User: How does this starting nanobody sit on its target, a bacterial phosphoribosyl-AMP cyclohydrolase?

Target: MSDNPQEYELDWDVEKRLKLNDAGLVPAIVQADGTNEVLMMAWMDTHALAYTLATRRGTYFSRSRNEYWIKGLTSGNVQEVTGLALDCDGDTVLLTVKQTGGACHTGAHTCFDNDVLL

Starting design: EVQLVESGGGVVQPGRSLRLSCAASGFLVNARSMHWVRQAPGKGLEWIGNIYLQGKTDYNPSLKSLVTISRDDSTNTLYLQMNSLRAEDTAIYYCARGAGGRSGPDGGFYFDYWGKGTLVTVSS

The predicted pose of the binder on its target:
């Protein structure tokens, strides 16, 4: 198993169903397996998507760092992907995951817990 | 260097089973879709099936009840299990790597690397 998402390629018949933005990215909504609670949102390119399909590791592209982010890779508490679907237009990905611990880099359960406006 | 090396072919009696192997090197076998294709004597290529990155398989409907494709990521090896072999299954069997991204015209499978094939002869 590789730690390099760039080694993984989608087939064209899958890639053509995605509506990637100008940066080659698609947004991903990440929900908890069992509860469907929204944990986080992140961005994926085709390599992150291919890697996630092949490995079941939740894997995202950081726009600010211009690099891949394999969640839980160094901690051993990986975000295990149990479902992956495209929306009807192919412009959003829904990941269903088993998350151990907090899903947010802040340690919070979700990325939406700490700055509630309504 | 990408290489695909098929093995496990030979002469087999009708009704028996056979498992073919495809050893991959130069890439990870789960990083692309992987396919089995065969060519019977005097015939064109016939797609048998594939395994996708996530492990899902699709098969030629005419062969679906007779074949199973699997993959061992730890040994970087693709397998084709064939059951209830018939004389018409005599062919050269190839493994092929799915091409990533856009390649070739629509309406077919596009492959960038092939093995040399392994001959299976079904004969009494």
């Amino acid at each position: 198993m590789s730690d390099n998402p760039q080694e993984y390629e989608l087939d064209w018949d899958v890639e053509k169903r995605l509506k990637l933005n100008d940066a080659g990215l698609v947004p991903a909504i990440v929900q908890a397996d069992g509860t469907n609670e929204v944990l986080m949102m992140a961005w994926m390119d085709t390599h992150a998507l291919a890697y996630t399909l092949a490995t079941r590791r939740g894997t995202y592209f950081s726009r600010s760092r211009n690099e891949y982010w394999i969640k839980g890779l160094t901690s051993g508490n990986v975000q295990e992907v149990t479902g992956l679907a495209l929306d009807c237009d192919g412009d959003t990905v829904l990941l269903t995951v088993k998350q151990t611990g907090g899903a947010c880099h802040t340690g919070a359960h979700t990325c939406f817990d700490n700055d509630v406006l309504l | 260097e990408v290489q695909l090396v098929e093995s496990g072919g030979g002469v087999v009696q009708p009704g028996r089973s056979l498992r073919l192997s495809c050893a991959a090197s130069g890439f990870l076998v789960n990083a692309r879709s992987m396919h089995w294709v065969r060519q019977a004597p005097g015939k064109g290529l016939e797609w048998i099936g594939n395994i996708y990155l996530q492990g899902k398989t699709d098969y030629n409907p005419s062969l679906k009840s007779l074949v199973t494709i699997s993959r061992d990521d730890s040994t970087n090896t693709l397998y084709l299990q064939m059951n209830s072999l018939r004389a018409e299954d005599t062919a050269i069997y190839y493994c092929a790597r799915g091409a990533g991204g856009r390649s070739g015209p629509d309406g077919g499978f596009y492959f960038d690397y092939w093995g040399k094939g392994t001959l299976v002869t079904v004969s009494s």

Expert: All structures and effects discussed here are computed, so they are plausible predictions that no measurement has verified. Numbering runs sequentially along each chain, with no antibody scheme.

The binder covers the target's N-terminal segment and a helix around A50 to A54. In CDR1, L28 rests against target S2 and Y8, while A31 meets Y8 and pairs its backbone with that of E9. Binder R32 lies against E9, and S33 hydrogen-bonds to D11.

In CDR2, L53 sits on target A50 and A54, while Q54 touches the target's own L53 and makes a backbone hydrogen bond with R56. In CDR3, G101 pairs backbones with target L10, and R102 leans on W12.

User: What does F to P at position 109 do?

Expert: Binder F109, in CDR3, has no lasting contact with the target. Predicted affinity rises sharply with proline, and this variant becomes the running best. P109 makes no lasting contact either, but binder Y52 gains a hydrogen bond to target D13, and P105 settles against W12. Proline restricts the backbone, so it may act by shaping the loop.

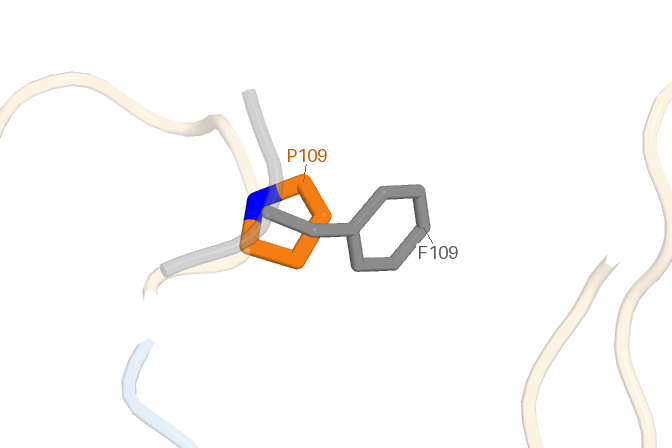
F to P at position 109, with the old side chain gray and the new one orange; target residues, blue in close-ups, are too distant to appear here. In every panel, a dashed line is a polar contact in that particular model; some don't hold up in repeat predictions, and the text doesn't count them.

User: And P to S at position 105?

Expert: P105 is the CDR3 residue now resting on target W12. The substitution is computed to be unfavorable, so proline stays. Serine only grazes W12, and the hydrogen bond from binder Y52 to target D13 disappears. The proline ring probably offers tryptophan a better nonpolar surface than a small hydroxyl side chain does.

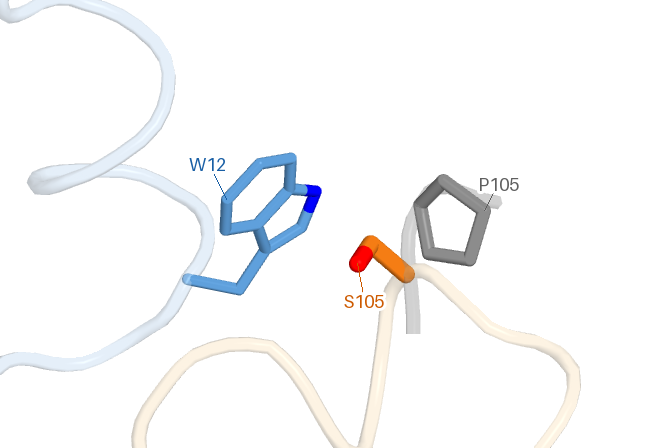
P to S at position 105, beside target W12.

User: How about G to I at position 100?

Expert: G100, in CDR3, lightly brushes target E9 and L10. Isoleucine is predicted to be severely damaging and is not kept. The variant has no reliable placement on the target, so its contacts are unknown. The loop may need glycine's small size or its backbone freedom.

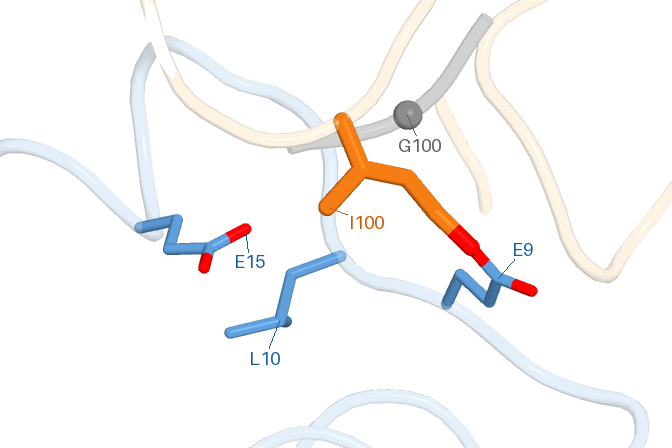
G to I at position 100, with target E9, L10 and E15.

User: What happens with R to H at position 102?

Expert: In the running best, this CDR3 arginine no longer holds a stable target contact. Histidine is strongly disfavored by the calculation, so arginine stays. H102 makes only glancing contact with target W12 and E15, while binder P105 loses its seat on W12. The cost may therefore come from disturbing the surrounding loop.

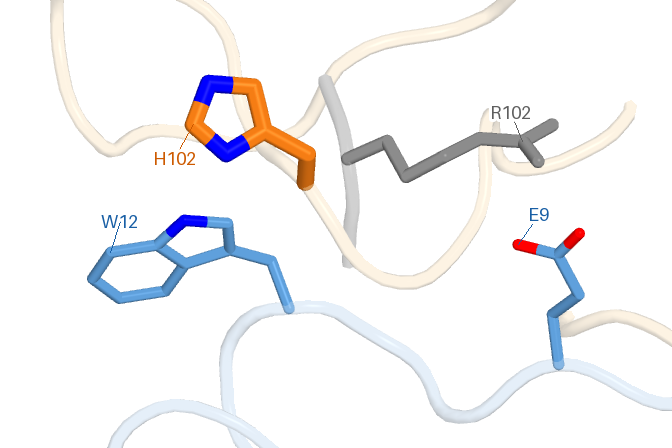
R to H at position 102, with target E9 and W12.

User: What about L to T at binder position 53?

Expert: This CDR2 leucine covers A50 and A54 on the target helix. Predicted affinity falls steeply, and leucine is retained. No dependable bound arrangement emerges for the variant. The alanines offer a nonpolar patch, which the shorter, more polar threonine probably covers poorly.

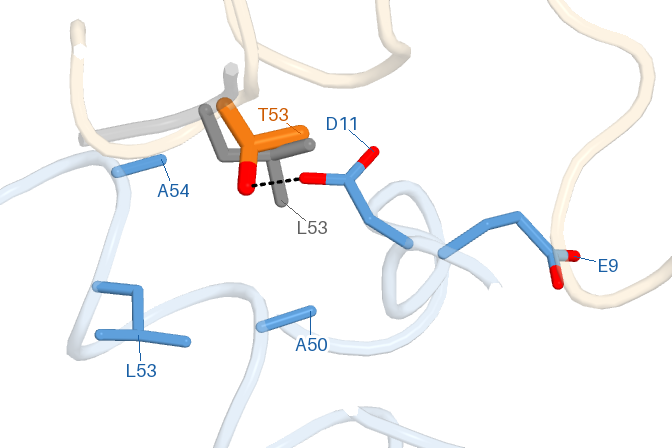
L to T at binder position 53, with target residues including A50, L53 and A54.

User: How does N to A at position 30 fare?

Expert: N30, in CDR1, skims target Y8 and A54. Alanine is expected to reduce affinity, so the running best stands. A30 skims the same residues, and the contacts do not explain the difference.

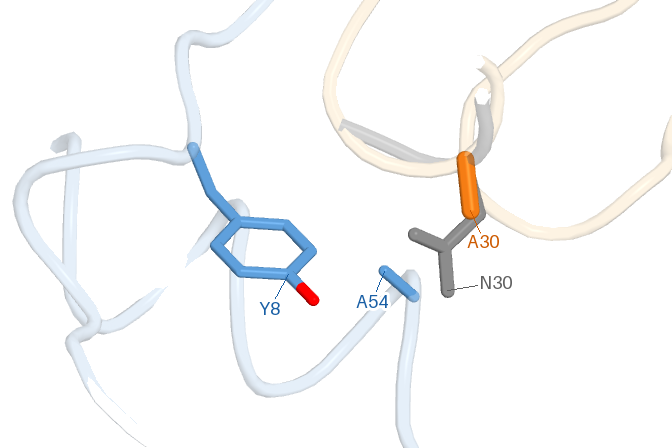
N to A at position 30, with target Y8 and A54.

User: And G to Y at position 101?

Expert: G101 links CDR3 to target L10 through a hydrogen bond between their backbones. Tyrosine is computed to be highly unfavorable and is dropped. The variant cannot be placed with confidence. Tyrosine's broad, rigid ring may be hard to accommodate while the backbones stay paired.

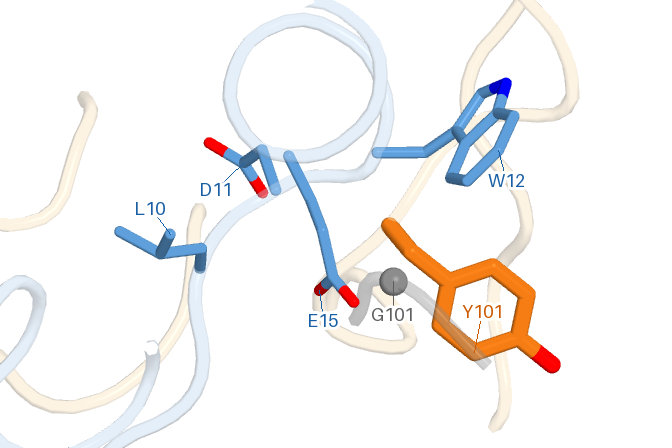
G to Y at position 101, overlaid on the earlier design's pose, with target L10, D11, W12 and E15.

User: What does L to P at position 28 do?

Expert: In the running best, this CDR1 leucine lies against target S2. Proline is predicted to be advantageous, and it joins P109 in the new running best. P28 rests on target E7 and Y8, while binder N30 gains hydrogen bonds to Y8 and the backbone of A54. Proline plausibly holds CDR1 in a shape that lets N30 reach both parts of the site.

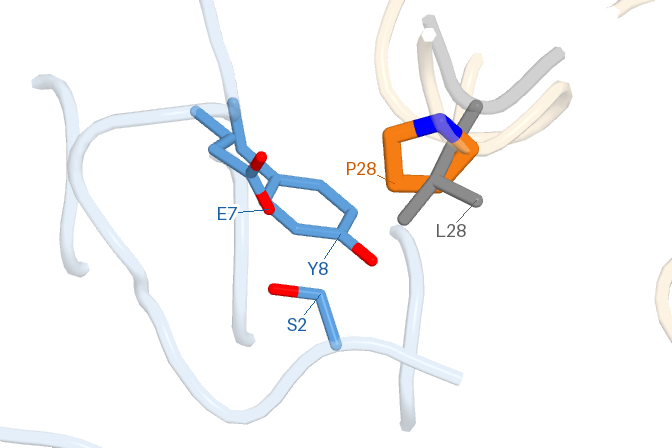
L to P at position 28, with target S2, E7 and Y8.

User: How about R to L at position 32?

Expert: R32, in CDR1, lies along target E9 and now also forms a salt bridge with it. The calculation heavily disfavors leucine, so arginine remains. There is no trustworthy pose to inspect, but a shorter, nonpolar side chain is probably a poor partner for the acidic E9.

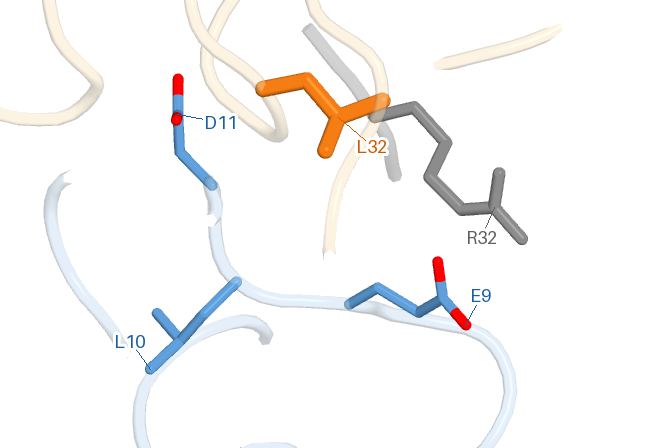
R to L at position 32, with target E9, L10 and D11.

User: What comes of N to I at position 30?

Expert: Binder N30 now touches target A54 and hydrogen-bonds to its backbone and to Y8. With isoleucine, predicted affinity falls, and asparagine stays. I30 contacts both residues but cannot make those side-chain bonds. Elsewhere, binder D73 gains contact with target M1, and Y52 loses contact with D11. Since alanine also fares worse, the polar amide seems to suit this spot better than a nonpolar group.

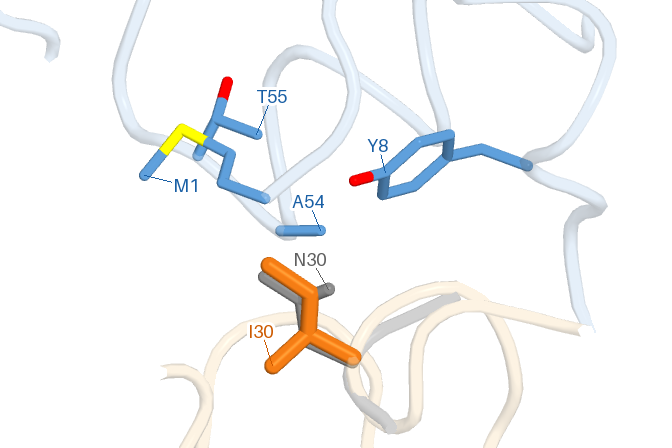
N to I at position 30, with target M1, Y8, A54 and T55.

User: And R to N at position 32?

Expert: Binder R32 offers target E9 both close contact and an opposite charge. Asparagine is expected to reduce affinity greatly and is not adopted. As with leucine, the bound arrangement is uncertain. Polarity alone appears insufficient, which suggests that arginine's length, charge or both matter.

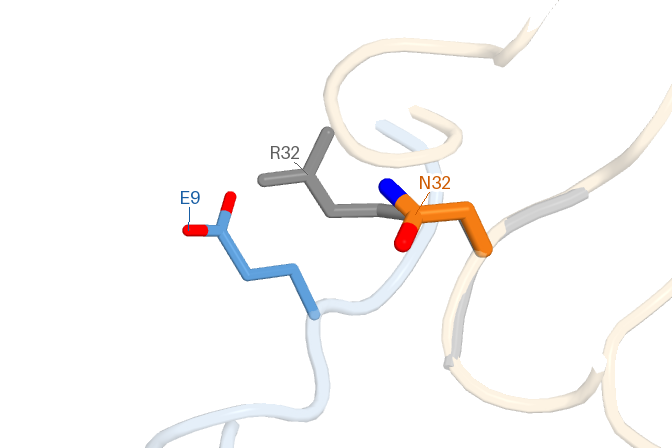
R to N at position 32, overlaid on the earlier design's pose, with target E9.

User: What does A to L at position 31 do?

Expert: A31, in CDR1, sits against target Y8 and pairs its backbone with that of E9. Predicted affinity falls a long way with leucine, so alanine is retained. The variant's placement is too uncertain to show new contacts. A larger side chain may crowd Y8 and push the paired backbones apart.

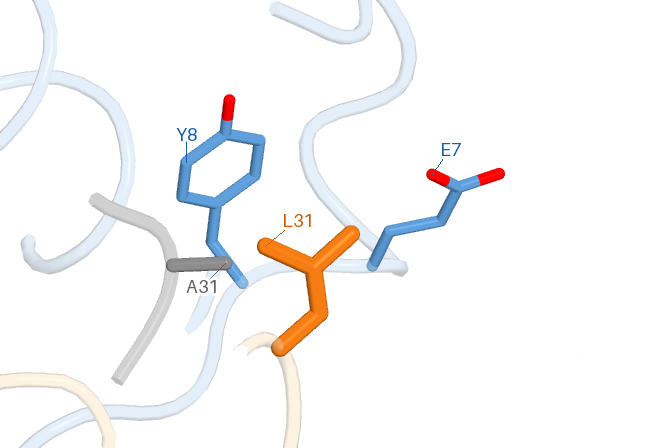
A to L at position 31, with target E7 and Y8.

User: What about R to Y at position 102?

Expert: Binder R102 still lacks a persistent partner on the target. Tyrosine is predicted to be damaging, leaving the running best unchanged. It just reaches target E15, and the salt bridge between binder R32 and target E9 is lost. As with histidine, the effect may be indirect, though both substitutions also remove positive charge near an acidic stretch.

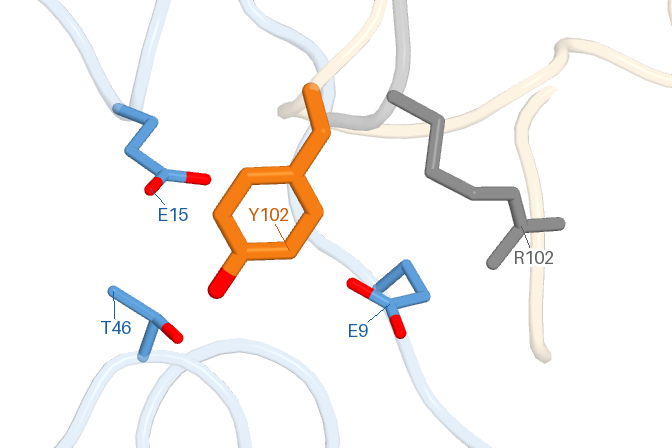
R to Y at position 102, with target E9, E15 and T46.

User: How does G to M at position 101 compare?

Expert: Binder G101 still contributes its backbone bond to target L10. Methionine is predicted to be tolerated, with essentially no change, so the running best keeps glycine. M101 preserves that bond, adds a backbone hydrogen bond with target E9 and lies against E15, while binder Y52 loses contact with D11. A flexible chain may fit where tyrosine's ring does not, with the gains and losses roughly cancelling.

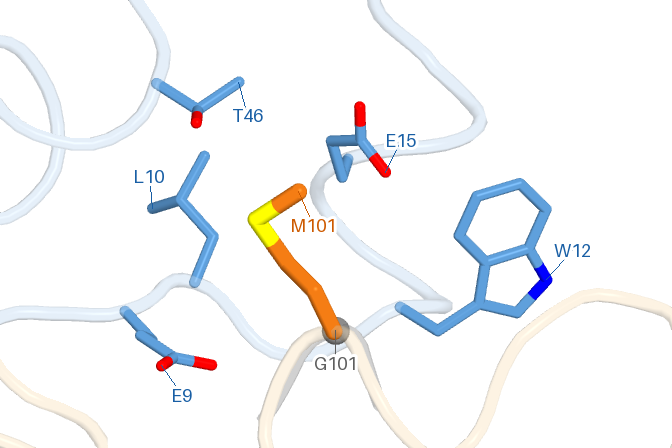
G to M at position 101, with target residues including E9, L10 and E15.

User: What happens with Y to R at position 52?

Expert: Y52, in CDR2, rests against target D11. Arginine is expected to enhance affinity, and it enters the running best alongside P28 and P109. R52 forms salt bridges with target D11 and D13, although the bridge from binder R32 to E9 is lost. A positive group that reaches both aspartates probably suits this acidic patch better than an aromatic ring.

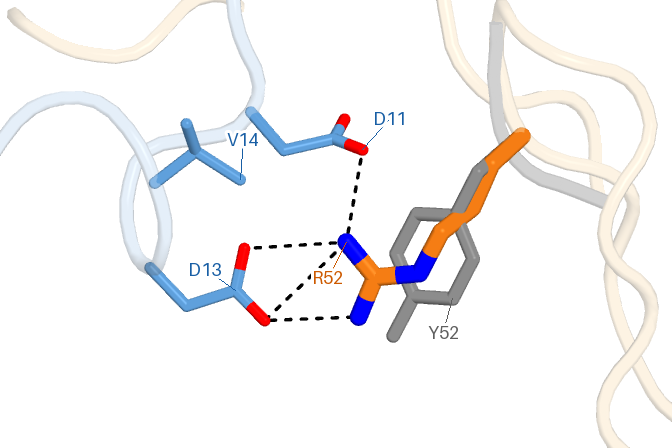
Y to R at position 52, with target D11, D13 and V14.

User: And S to V at position 33?

Expert: S33, in CDR1, hydrogen-bonds to target D11. Valine is disfavored by the calculation, so serine is kept. V33 still touches D11 but has no hydroxyl, and the likely cost is a nonpolar group beside a carboxylate that has lost a bonding partner.

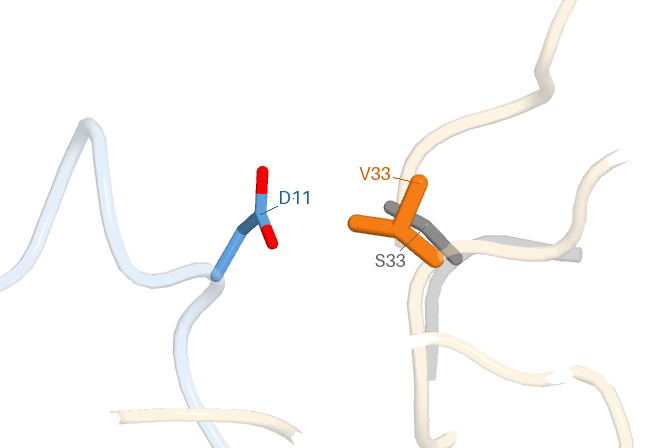
S to V at position 33, beside target D11.

User: Which design is best overall?

Expert: It carries F to P at position 109, L to P at position 28 and Y to R at position 52. The calculation favors it by a wide margin over the start, and its interface is predicted with confidence.

Final design: EVQLVESGGGVVQPGRSLRLSCAASGFPVNARSMHWVRQAPGKGLEWIGNIRLQGKTDYNPSLKSLVTISRDDSTNTLYLQMNSLRAEDTAIYYCARGAGGRSGPDGGPYFDYWGKGTLVTVSS

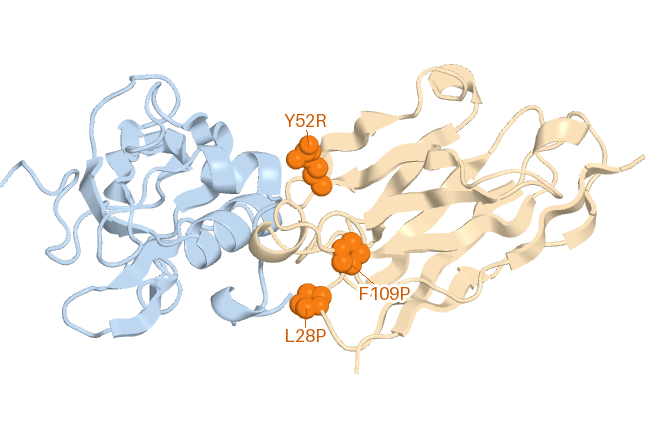
The whole final complex, with the target pale blue, the binder pale orange and side chains that differ from the start as orange spheres.

User: What does this target want from a binder?

Expert: The predictions favor positive and polar partners for the target's acidic stretch: binder R52 for D11 and D13, the S33 hydroxyl for D11, and R32 against E9. They favor nonpolar contact from binder L53 on target A50 and A54, and from P105 on W12. Around target Y8, they prefer binder P28, the amide of N30 and a small A31.

Backbone bonds from binder A31, G101 and Q54 to target E9, L10 and R56 complete the modelled interface. Binder P109 and R102 are preferred even without lasting contacts, perhaps because they support CDR3.

The predictions argue against bulk at binder positions 31 and 100, aromatic rings at 101 and 102, nonpolar replacements at 30 and 33, shorter neutral residues at 32, and small polar ones at 53 and 105.